Mutating a minibinder against a PPC domain-containing protein

The surface this binder covers is an exposed strand edge, the loop leading into it, and a neighbouring patch rich in aromatic and hydrophobic side chains. It belongs to a PPC domain-containing protein from Candidatus Thermoplasmatota. The binder, a 73-residue minibinder, meets it with a helix, two strands and several loops.

Target sequence: MFKREGNIVMAKFVEGDVIDNLKDLMQRVGGDSAVILNGIGMLEHARIGYFTGERYMEETLKEPAELVSLQGNIGKHGDTYVVHAHVALACSDHMLRGGHLMGGRVKVVNEIALHLLEELVIERVKEGDLMVMELRKR

Starting binder sequence: GKIVPVDRDATREETKAAALKAYAGDPEAVKAINEEFAVYAKNGIDLKGYTSLTLRPNDDPFNPYPLTIVFVR

Predicted starting complex, target first:
């Protein structure tokens, strides 16, 4: 479920994968480019990455974690949405861990705000092995 | 993929050996394990605190490789 106020979109999710939900939201609002202003809630089986200089090292969290911070942007590579987001997650011991968000299922709720970009376009392009941001005006 | 148990205090080399043993019959997995652990060694990344690993197809557009190793604490 979402509502829009100008270029701000407020969304509530109670199920699904956080990455898929963000892509689905972008498709429903009809945008191609957005800033993720914030996201809070809870994720289970959250998947986070750390860039080693060449490739991502991936970790999955066994226990559900508080989604303390979700930030990033959404653009496109061809016809496909690309979500580039980082998270801070807190487990039951309140210790923080986080990194490059690769996925995770909604636990309880995710509450997410987006800012839709009208004049700027975020394009994701391959430069060698990297998926990089290109910016242009419409 | 196969869930490979690892000790929380295992060295990178012990963890690599456990992964290679579990995936010995899968050449693509063996290639991915060797490549990933070489990167970990080069960049001084230890793997302390994990209790298992598994390999799966990569689904992240920022990671250019076909397989990824997933660690679990």
């Amino acid at each position: 479920m979402f509502k829009r106020e100008g270029n701000i979109v407020m969304a509530k999710f109670v199920e699904g994968d956080v990455i898929d939900n963000l892509k689905d939201l972008m498709q429903r609002v009809g945008g191609d480019s957005a800033v993720i202003l914030n996201g809070i809630g809870m994720l289970e089986h959250a998947r986070i990455g750390y860039f080693t200089g060449e490739r991502y090292m991936e970790e999955t969290l066994k226990e559900p974690a508080e989604l303390v911070s979700l930030q990033g942007n959404i653009g496109k590579h061809g016809d496909t949405y690309v979500v580039h987001a980082h998270v801070a997650l807190a487990c039951s011991d309140h210790m923080l861990r986080g990194g490059h968000l690769m996925g995770g299922r909604v636990k309880v709720v995710n509450e997410i705000a987006l800012h839709l970009l009208e004049e700027l376009v975020i394009e994701r392009v391959k430069e060698g092995d990297l998926m990089v941001m290109e910016l242009r005006k419409r | 993929g196969k869930i490979v148990p690892v000790d929380r205090d295992a060295t990178r080399e012990e963890t690599k050996a456990a992964a290679l043993k579990a995936y010995a019959g899968d050449p693509e997995a063996v290639k991915a394990i060797n490549e990933e652990f070489a990167v970990y060694a080069k960049n001084g990344i230890d793997l302390k605190g994990y209790t298992s690993l598994t390999l799966r197809p990569n689904d992240d557009p920022f990671n250019p490789y076909p397989l990824t190793i997933v660690f679990v604490r």

At the start, the binder's second strand pairs with the target backbone at Glu58 and Thr60, and its second helix lies across the target's Thr52 to Met57. Every structure and outcome here comes from computation, and none has been measured in an experiment.

Each design is made from the template, meaning the best design so far, and is compared with it. Mutations are always in the binder, and they are carried forward only when the design improves on the template.

What is the verdict on Glu36Arg: tighter, looser or the same predicted binding?

Result: Looser, by prediction. Glu36, in the binder's second helix, forms a salt bridge with target Arg55. Arginine still touches that residue and adds a hydrogen bond to the backbone of target Tyr56, but binder Asn63 loses its own bond there. Replacing an attraction with two neighbouring positive charges is the likely cost.

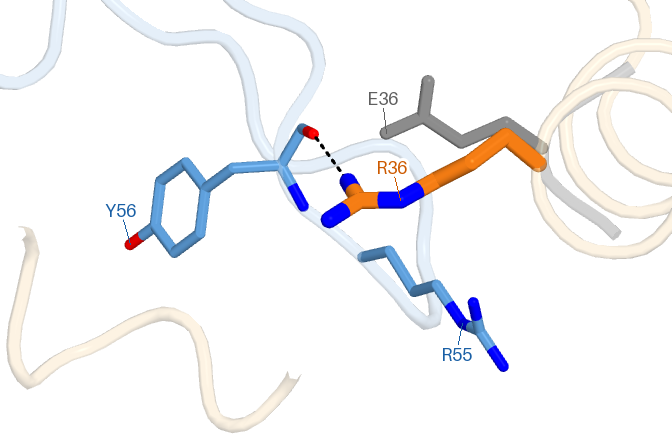
Glu36Arg beside target Arg55 and Tyr56, with the old side chain gray, the new one orange and target residues blue. In every panel, a dashed line is a polar contact in that particular model; only those that persist from model to model count as bonds in the text.

Is complex formation favoured or disfavoured by Glu36Arg together with Tyr65His?

Result: Disfavoured in the model. The binder's loop residue Tyr65 rests against target Arg55, and histidine keeps that contact while adding a hydrogen bond. Binder Arg36, however, again trades a salt bridge for a like charge beside Arg55, and the new bond apparently cannot make up for it.

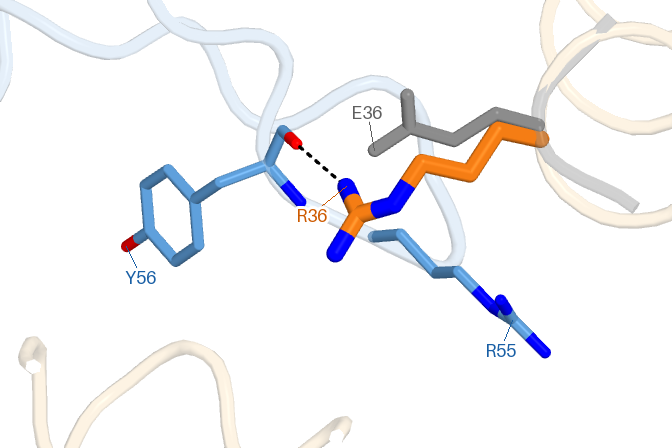
The Glu36Arg mutation of this pair, with target Arg55 and Tyr56.

Is predicted binding gained or reduced with Pro64Lys and Leu67Tyr?

Result: Neither; the prediction is about unchanged. In the binder's loop, lysine keeps proline's contact with target Asp129 and adds a salt bridge. In its second strand, Leu67 only grazes target Arg55, whereas Tyr67 makes a backbone hydrogen bond to it. Binder Glu35 loses its salt bridge to Arg55, so gains and losses may cancel.

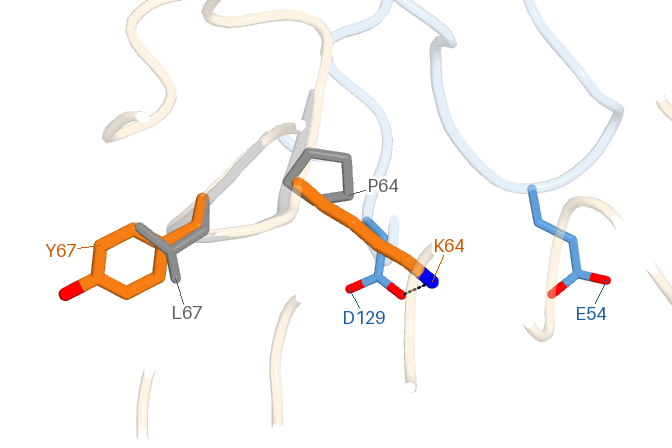
Pro64Lys and Leu67Tyr, with target Glu54 and Asp129.

If the template acquires Asn63Trp and Val72Glu, which way is binding expected to move?

Result: Downward, according to the model. The binder's loop residue Asn63 hydrogen-bonds to the backbone of target Tyr56. Tryptophan gives up that bond and spreads over target Glu54, Arg55, Tyr56 and Asp129, while binder Pro64 loses touch with Asp129. On the binder's second strand, Glu72 lies against target Lys62 as valine does, without a salt bridge. Either mutation could be responsible.

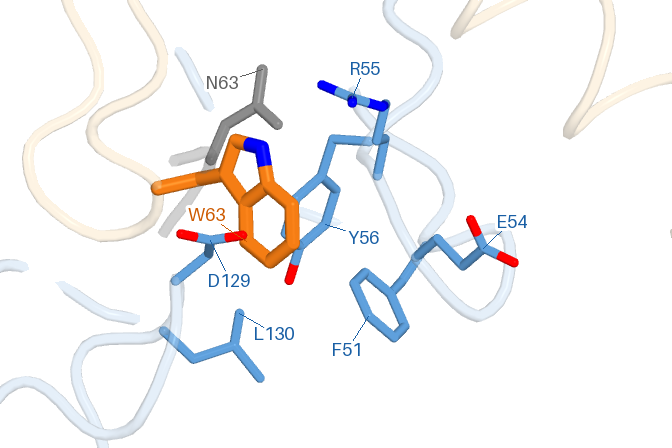
Asn63Trp among target residues including Glu54, Arg55, Tyr56 and Asp129.

Is the Tyr50Phe design predicted to bind more or less tightly than the template?

Result: Comparable binding is predicted. The binder's Tyr50, in a loop, touches target Met57 and Glu59 and hydrogen-bonds to the latter. Phenylalanine lacks the hydroxyl and keeps only the packing against Glu59, which suggests that the hydrogen bond is dispensable.

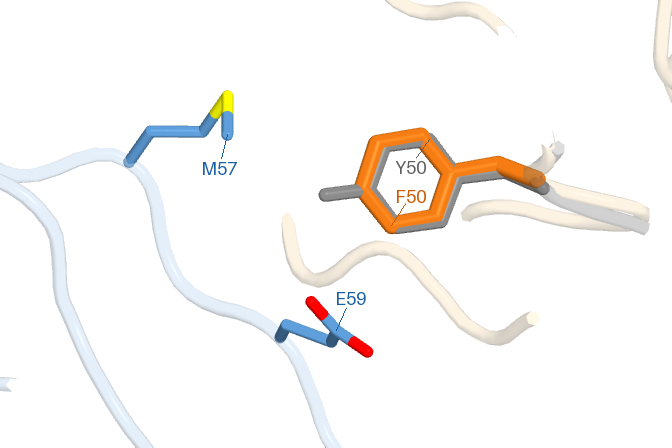
Binder Tyr50Phe, with target Met57 and Glu59.

Does Pro64Ala make predicted binding tighter, looser or the same?

Result: About the same, as computed. Alanine touches target Asp129 just as proline does, although neighbouring binder Asn63 loses its hydrogen bond to the backbone of target Tyr56. The loop does not seem to need proline's rigid ring here.

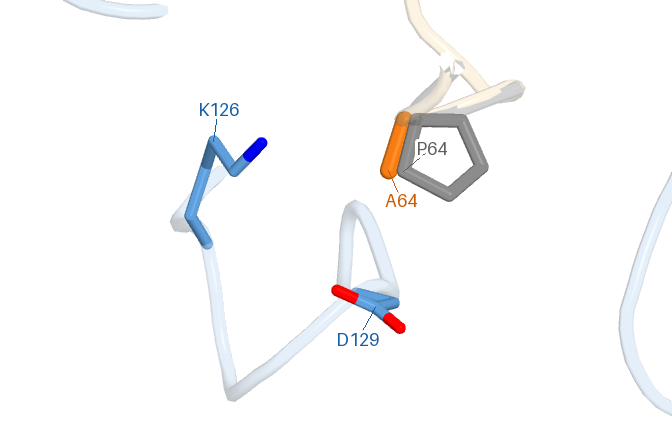
Pro64Ala, with target Lys126 and Asp129.

Does Phe62Gln favour or disfavour formation of the complex?

Result: The prediction strongly disfavours it. Phe62 reaches from a binder loop into a pocket lined by target Tyr56, Val82, His84, His100, Arg124 and Met131. With glutamine, the binder cannot be placed reliably, so its new contacts are unknown. A flexible, polar amide is probably a poor substitute for a broad hydrophobic ring among these side chains.

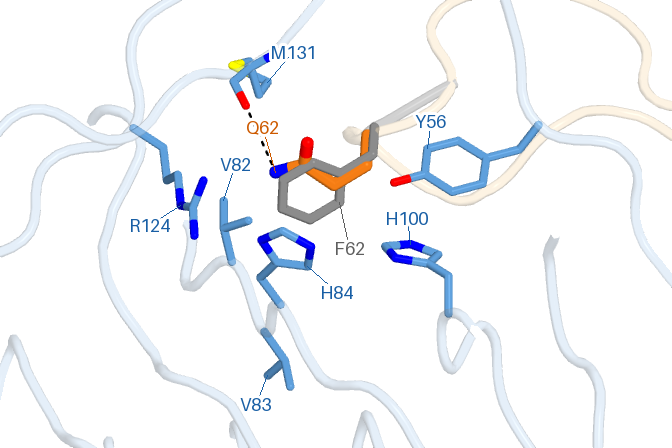
Phe62Gln amid target residues including Tyr56, Val82, His84, His100, Arg124 and Met131.

With Asp60Glu and Pro61Ile, is modelled binding gained or reduced?

Result: Greatly reduced in the model. Binder Asp60 hydrogen-bonds to target His100 and lies against Met102, while binder Pro61 only brushes target Val82 and Met131. The mutant yields no trustworthy arrangement of the complex. Both positions directly precede the binder's Phe62, so a longer acid or the loss of proline may distort the loop that presents it; their effects cannot be separated.

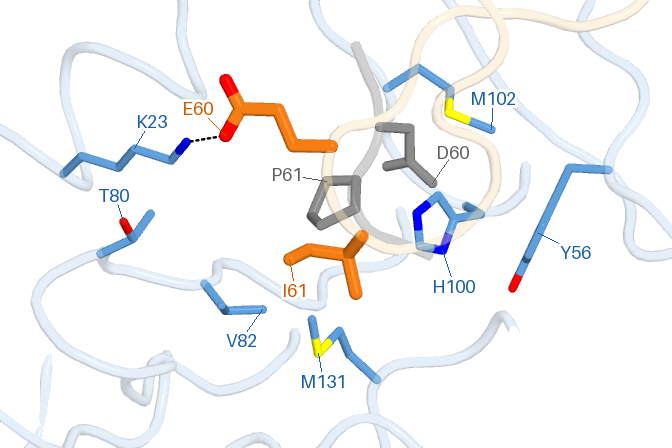
Asp60Glu and Pro61Ile, with target residues including Val82, His100, Met102 and Met131.

Supposing the template takes on Ile69Leu, in which direction would predicted binding move?

Result: Upward, the model suggests. Either side chain, in the binder's second strand, makes only glancing contact with target Glu58. Elsewhere, binder Glu35 loses its salt bridge to target Arg55, and binder Asn43 its hydrogen bond to the backbone of target Thr52. The contacts do not explain the improvement. This design becomes the template.

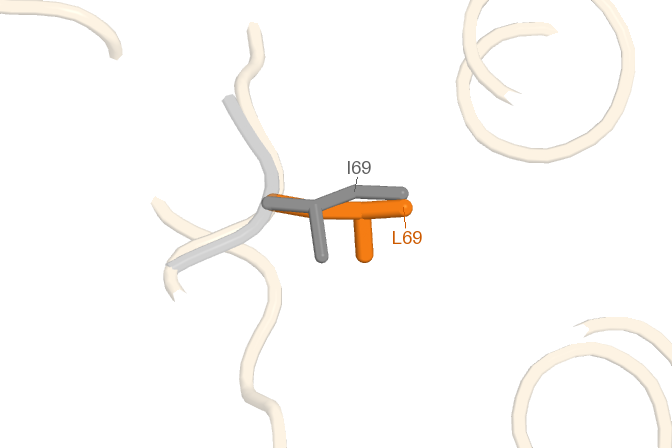
Ile69Leu, with no target residue near enough to be drawn.

Is stronger or weaker binding expected from a design with Tyr50Phe and Asn63Asp?

Result: Stronger binding is expected. Binder Phe50 stays against target Met57 and Glu59, without tyrosine's hydrogen bond. Binder Asp63 keeps asparagine's bond to the backbone of target Tyr56 and also touches target Arg55, whose positive charge may suit it. Tyr50Phe alone is neutral on the earlier template, which points toward Asn63Asp, though that mutation is never tested alone. Both join Ile69Leu in the template.

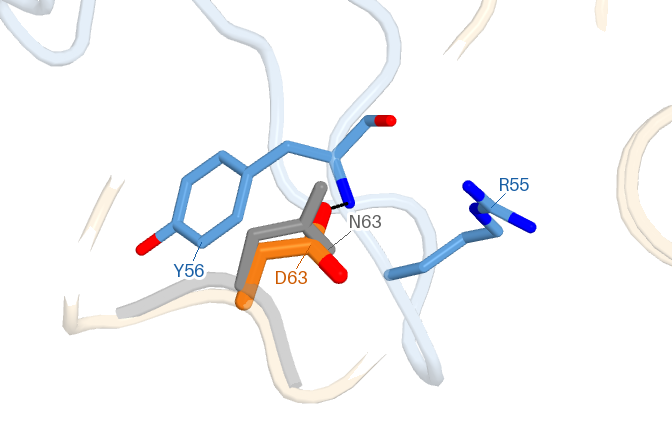
Asn63Asp, with target Arg55 and Tyr56.

What is the call on Arg56Lys: tighter, looser or the same computed binding?

Result: Much the same, by prediction. From the binder's first strand, Arg56 forms a salt bridge with target Glu58 while sitting near the like charge of target Arg47. Lysine reproduces both the attraction and the repulsion, which probably explains why little changes.

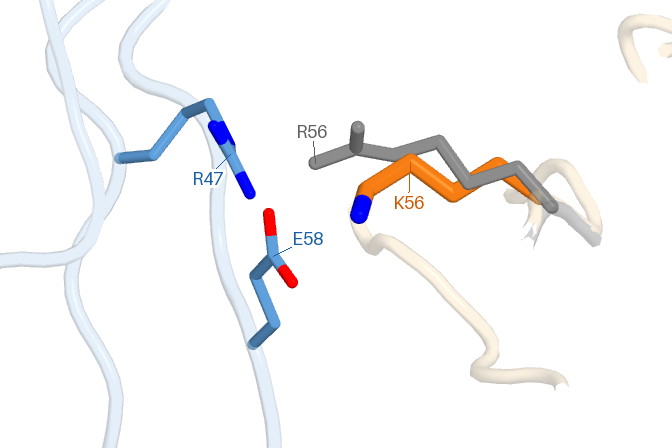
Arg56Lys, with target Arg47 and Glu58.

Is association with the target favoured or disfavoured by Phe71Arg?

Result: Strongly disfavoured, as modelled. Phe71, on the binder's second strand, covers target Met57 while its backbone pairs with target Glu58 and Thr60. Arginine keeps these contacts and even adds a salt bridge to target Glu59. Nearby packing shifts, however: binder Tyr40 leaves target Thr52, and binder Ile45 leaves the target's Tyr50. The ring may organise a hydrophobic cluster in which a charge fits poorly.

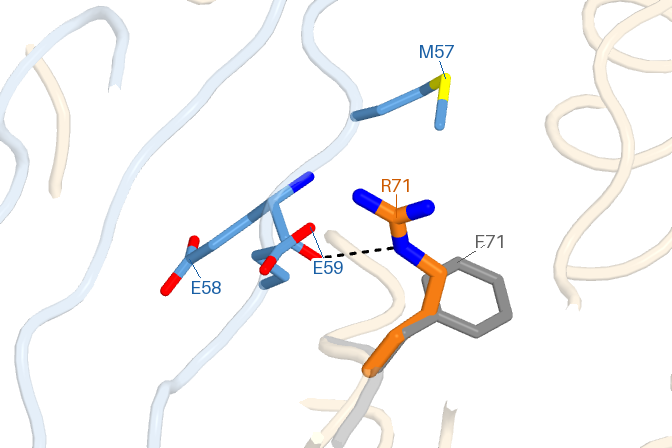
Phe71Arg, with target Met57, Glu58 and Glu59.

Do Arg56Met and Pro64Ala bring a gain or a reduction in predicted binding?

Result: Neither; the prediction hardly moves. Binder Met56 has no lasting contact with the target, so the salt bridge to target Glu58 and the repulsion from target Arg47 vanish together, perhaps offsetting each other. Binder Ala64 again preserves proline's contact with target Asp129.

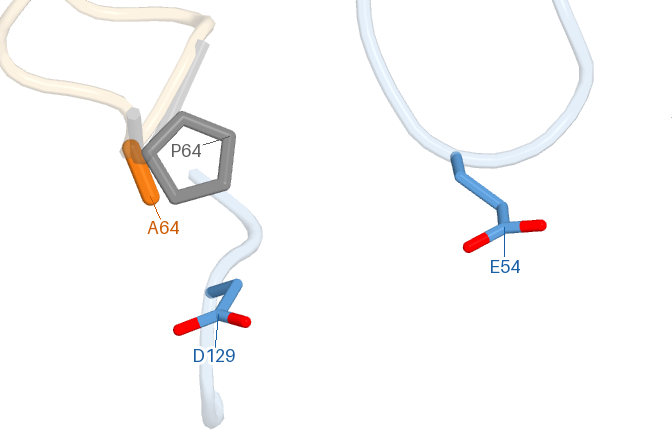
The Pro64Ala mutation of this pair, with target Glu54 and Asp129.

Were the template to acquire Ile45Met, where would modelled binding go?

Result: Sharply downward, by prediction. Ile45, in the loop after the binder's second helix, nestles against the target's Tyr50 and Thr52. With methionine, the model finds no dependable placement for the binder. Both side chains are hydrophobic, so the compact, branched shape of isoleucine may be what matters.

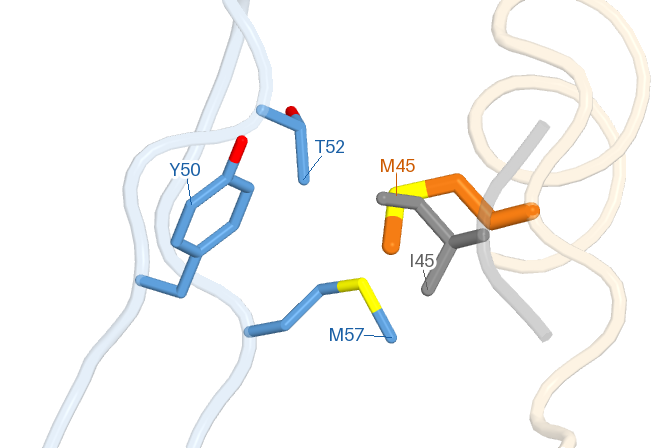
Ile45Met, with target Tyr50, Thr52 and Met57.

Would the Val70Thr design be expected to hold the target more or less firmly than the template?

Result: Firmer binding is expected. Val70, in the binder's second strand, rests against target Glu58. Threonine has nearly the same shape and keeps that contact, while adding hydrogen bonds to target Glu58 and Thr60, including the latter's backbone. A hydroxyl in place of a methyl seems well suited to this polar stretch. Val70Thr is carried into the template.

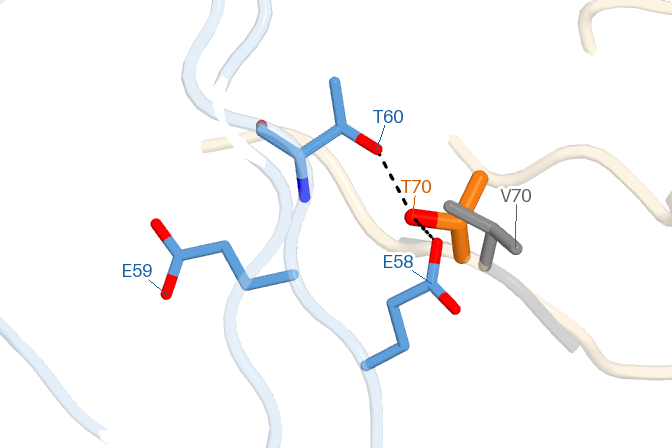
Val70Thr, with target Glu58, Glu59 and Thr60.

On this updated template, is predicted binding with Phe71Arg tighter, looser or the same?

Result: Looser, as computed. Arginine retains the backbone pairing and the contact with target Met57, this time without a salt bridge. Binder Asn43 loses a hydrogen bond to target Glu54, and binder Ile45 again parts from the target's Tyr50. The repeated loss supports the idea that phenylalanine steadies the surrounding packing.

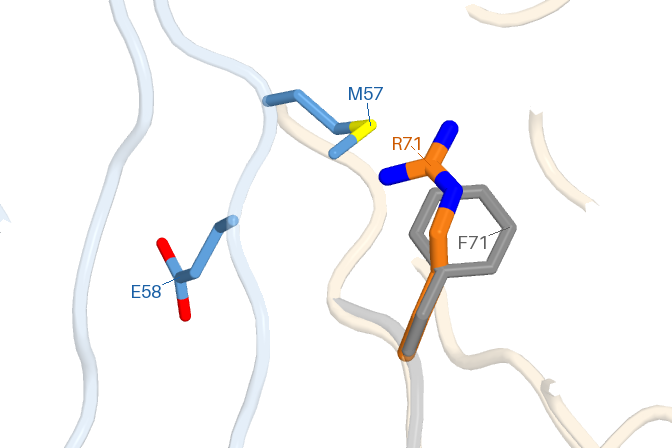
Phe71Arg, with target Met57 and Glu58.

Is the complex favoured or disfavoured by Thr70Arg?

Result: Disfavoured, the model predicts. Arginine exchanges threonine's hydrogen bonds for a salt bridge with target Glu58, and comes up against the positive charge of target Arg47. Binder Arg56 loses its contacts with both. The salt bridge thus merely changes hands, and the lost hydrogen bonds are a plausible cause of the decline.

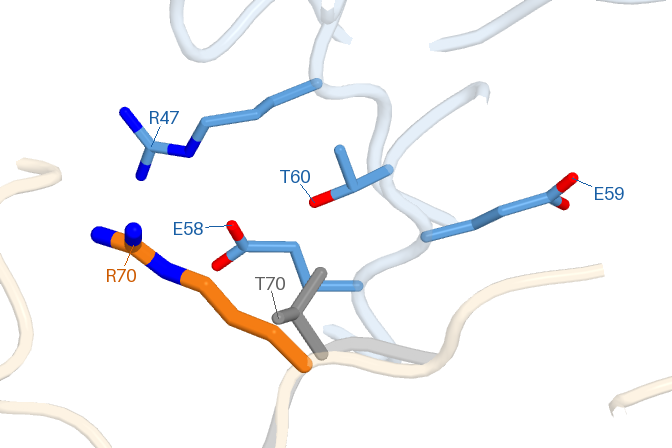
Thr70Arg, with target Arg47, Glu58, Glu59 and Thr60.

Is computed binding gained or reduced with Tyr65His alone?

Result: Neither; it is predicted to stay level. Histidine lies against target Arg55 as tyrosine does, and no other contact changes. Either ring appears adequate, which fits Glu36Arg being the harmful member of the earlier pair.

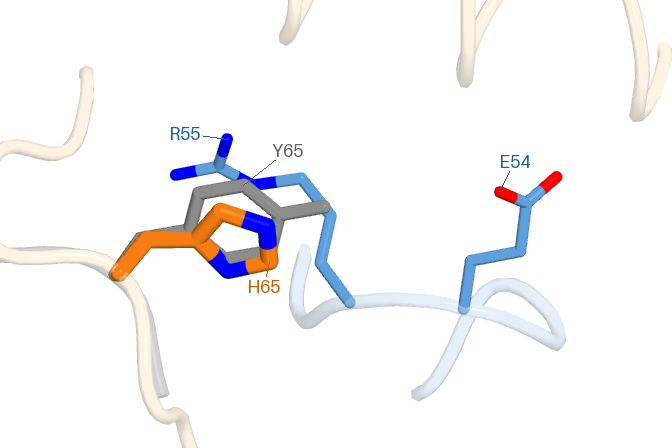
Tyr65His, with target Glu54 and Arg55.

If Asp59Ser enters the template, which direction does predicted binding take?

Result: It stays roughly flat in the model. The binder's loop residue Asp59 forms a salt bridge with target Arg47, whereas serine makes no persistent target contact. The bridge seems to contribute little, as is common when water competes for surface charges.

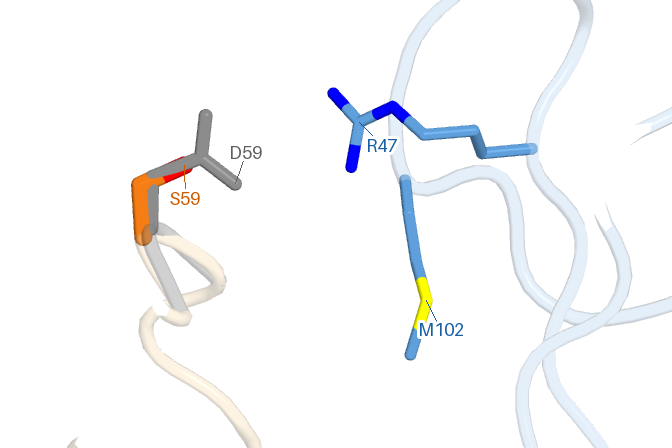
Asp59Ser, with target Arg47 and Met102.

The best design overall carries Tyr50Phe, Asn63Asp, Ile69Leu and Val70Thr. It is predicted to bind far better than the starting design, and its interface is modelled with confidence.

Final binder sequence: GKIVPVDRDATREETKAAALKAYAGDPEAVKAINEEFAVYAKNGIDLKGFTSLTLRPNDDPFDPYPLTLTFVR

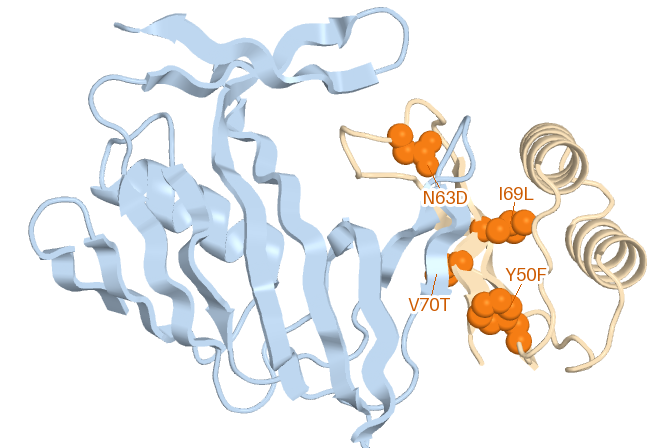
The whole final complex, with the target pale blue, the binder pale orange and side chains that differ from the start as orange spheres.

What does this target want from a binder? The predictions favour well-fitted hydrophobic anchors: the binder's Phe62 in the pocket around target Tyr56, Val82 and His100, its Phe71 over target Met57, and its branched Ile45 against target Tyr50 and Thr52. They also favour keeping the binder's Asp60 and Pro61 together ahead of Phe62.

Around those anchors, the predictions favour polar groups matched to their neighbours. On the paired strand, binder Thr70 offers a small hydrogen-bonding side chain to target Glu58 and Thr60. Near target Arg55, the binder is predicted to do best with an acid at position 36, and possibly at 63. Leucine is preferred to isoleucine at binder position 69 for reasons the contacts leave open, while positions 50, 56, 59, 64, 65 and 67 tolerate the substitutions tried.

The predictions argue against arginine at binder positions 36 and 70, where it faces a target arginine, against polar or charged replacements for the two anchoring rings, against methionine at 45, and against combining Trp63 with Glu72. An added salt bridge is not enough to improve any of these designs, so the computed outcomes favour preserving the anchors first and then refining the polar contacts beside them.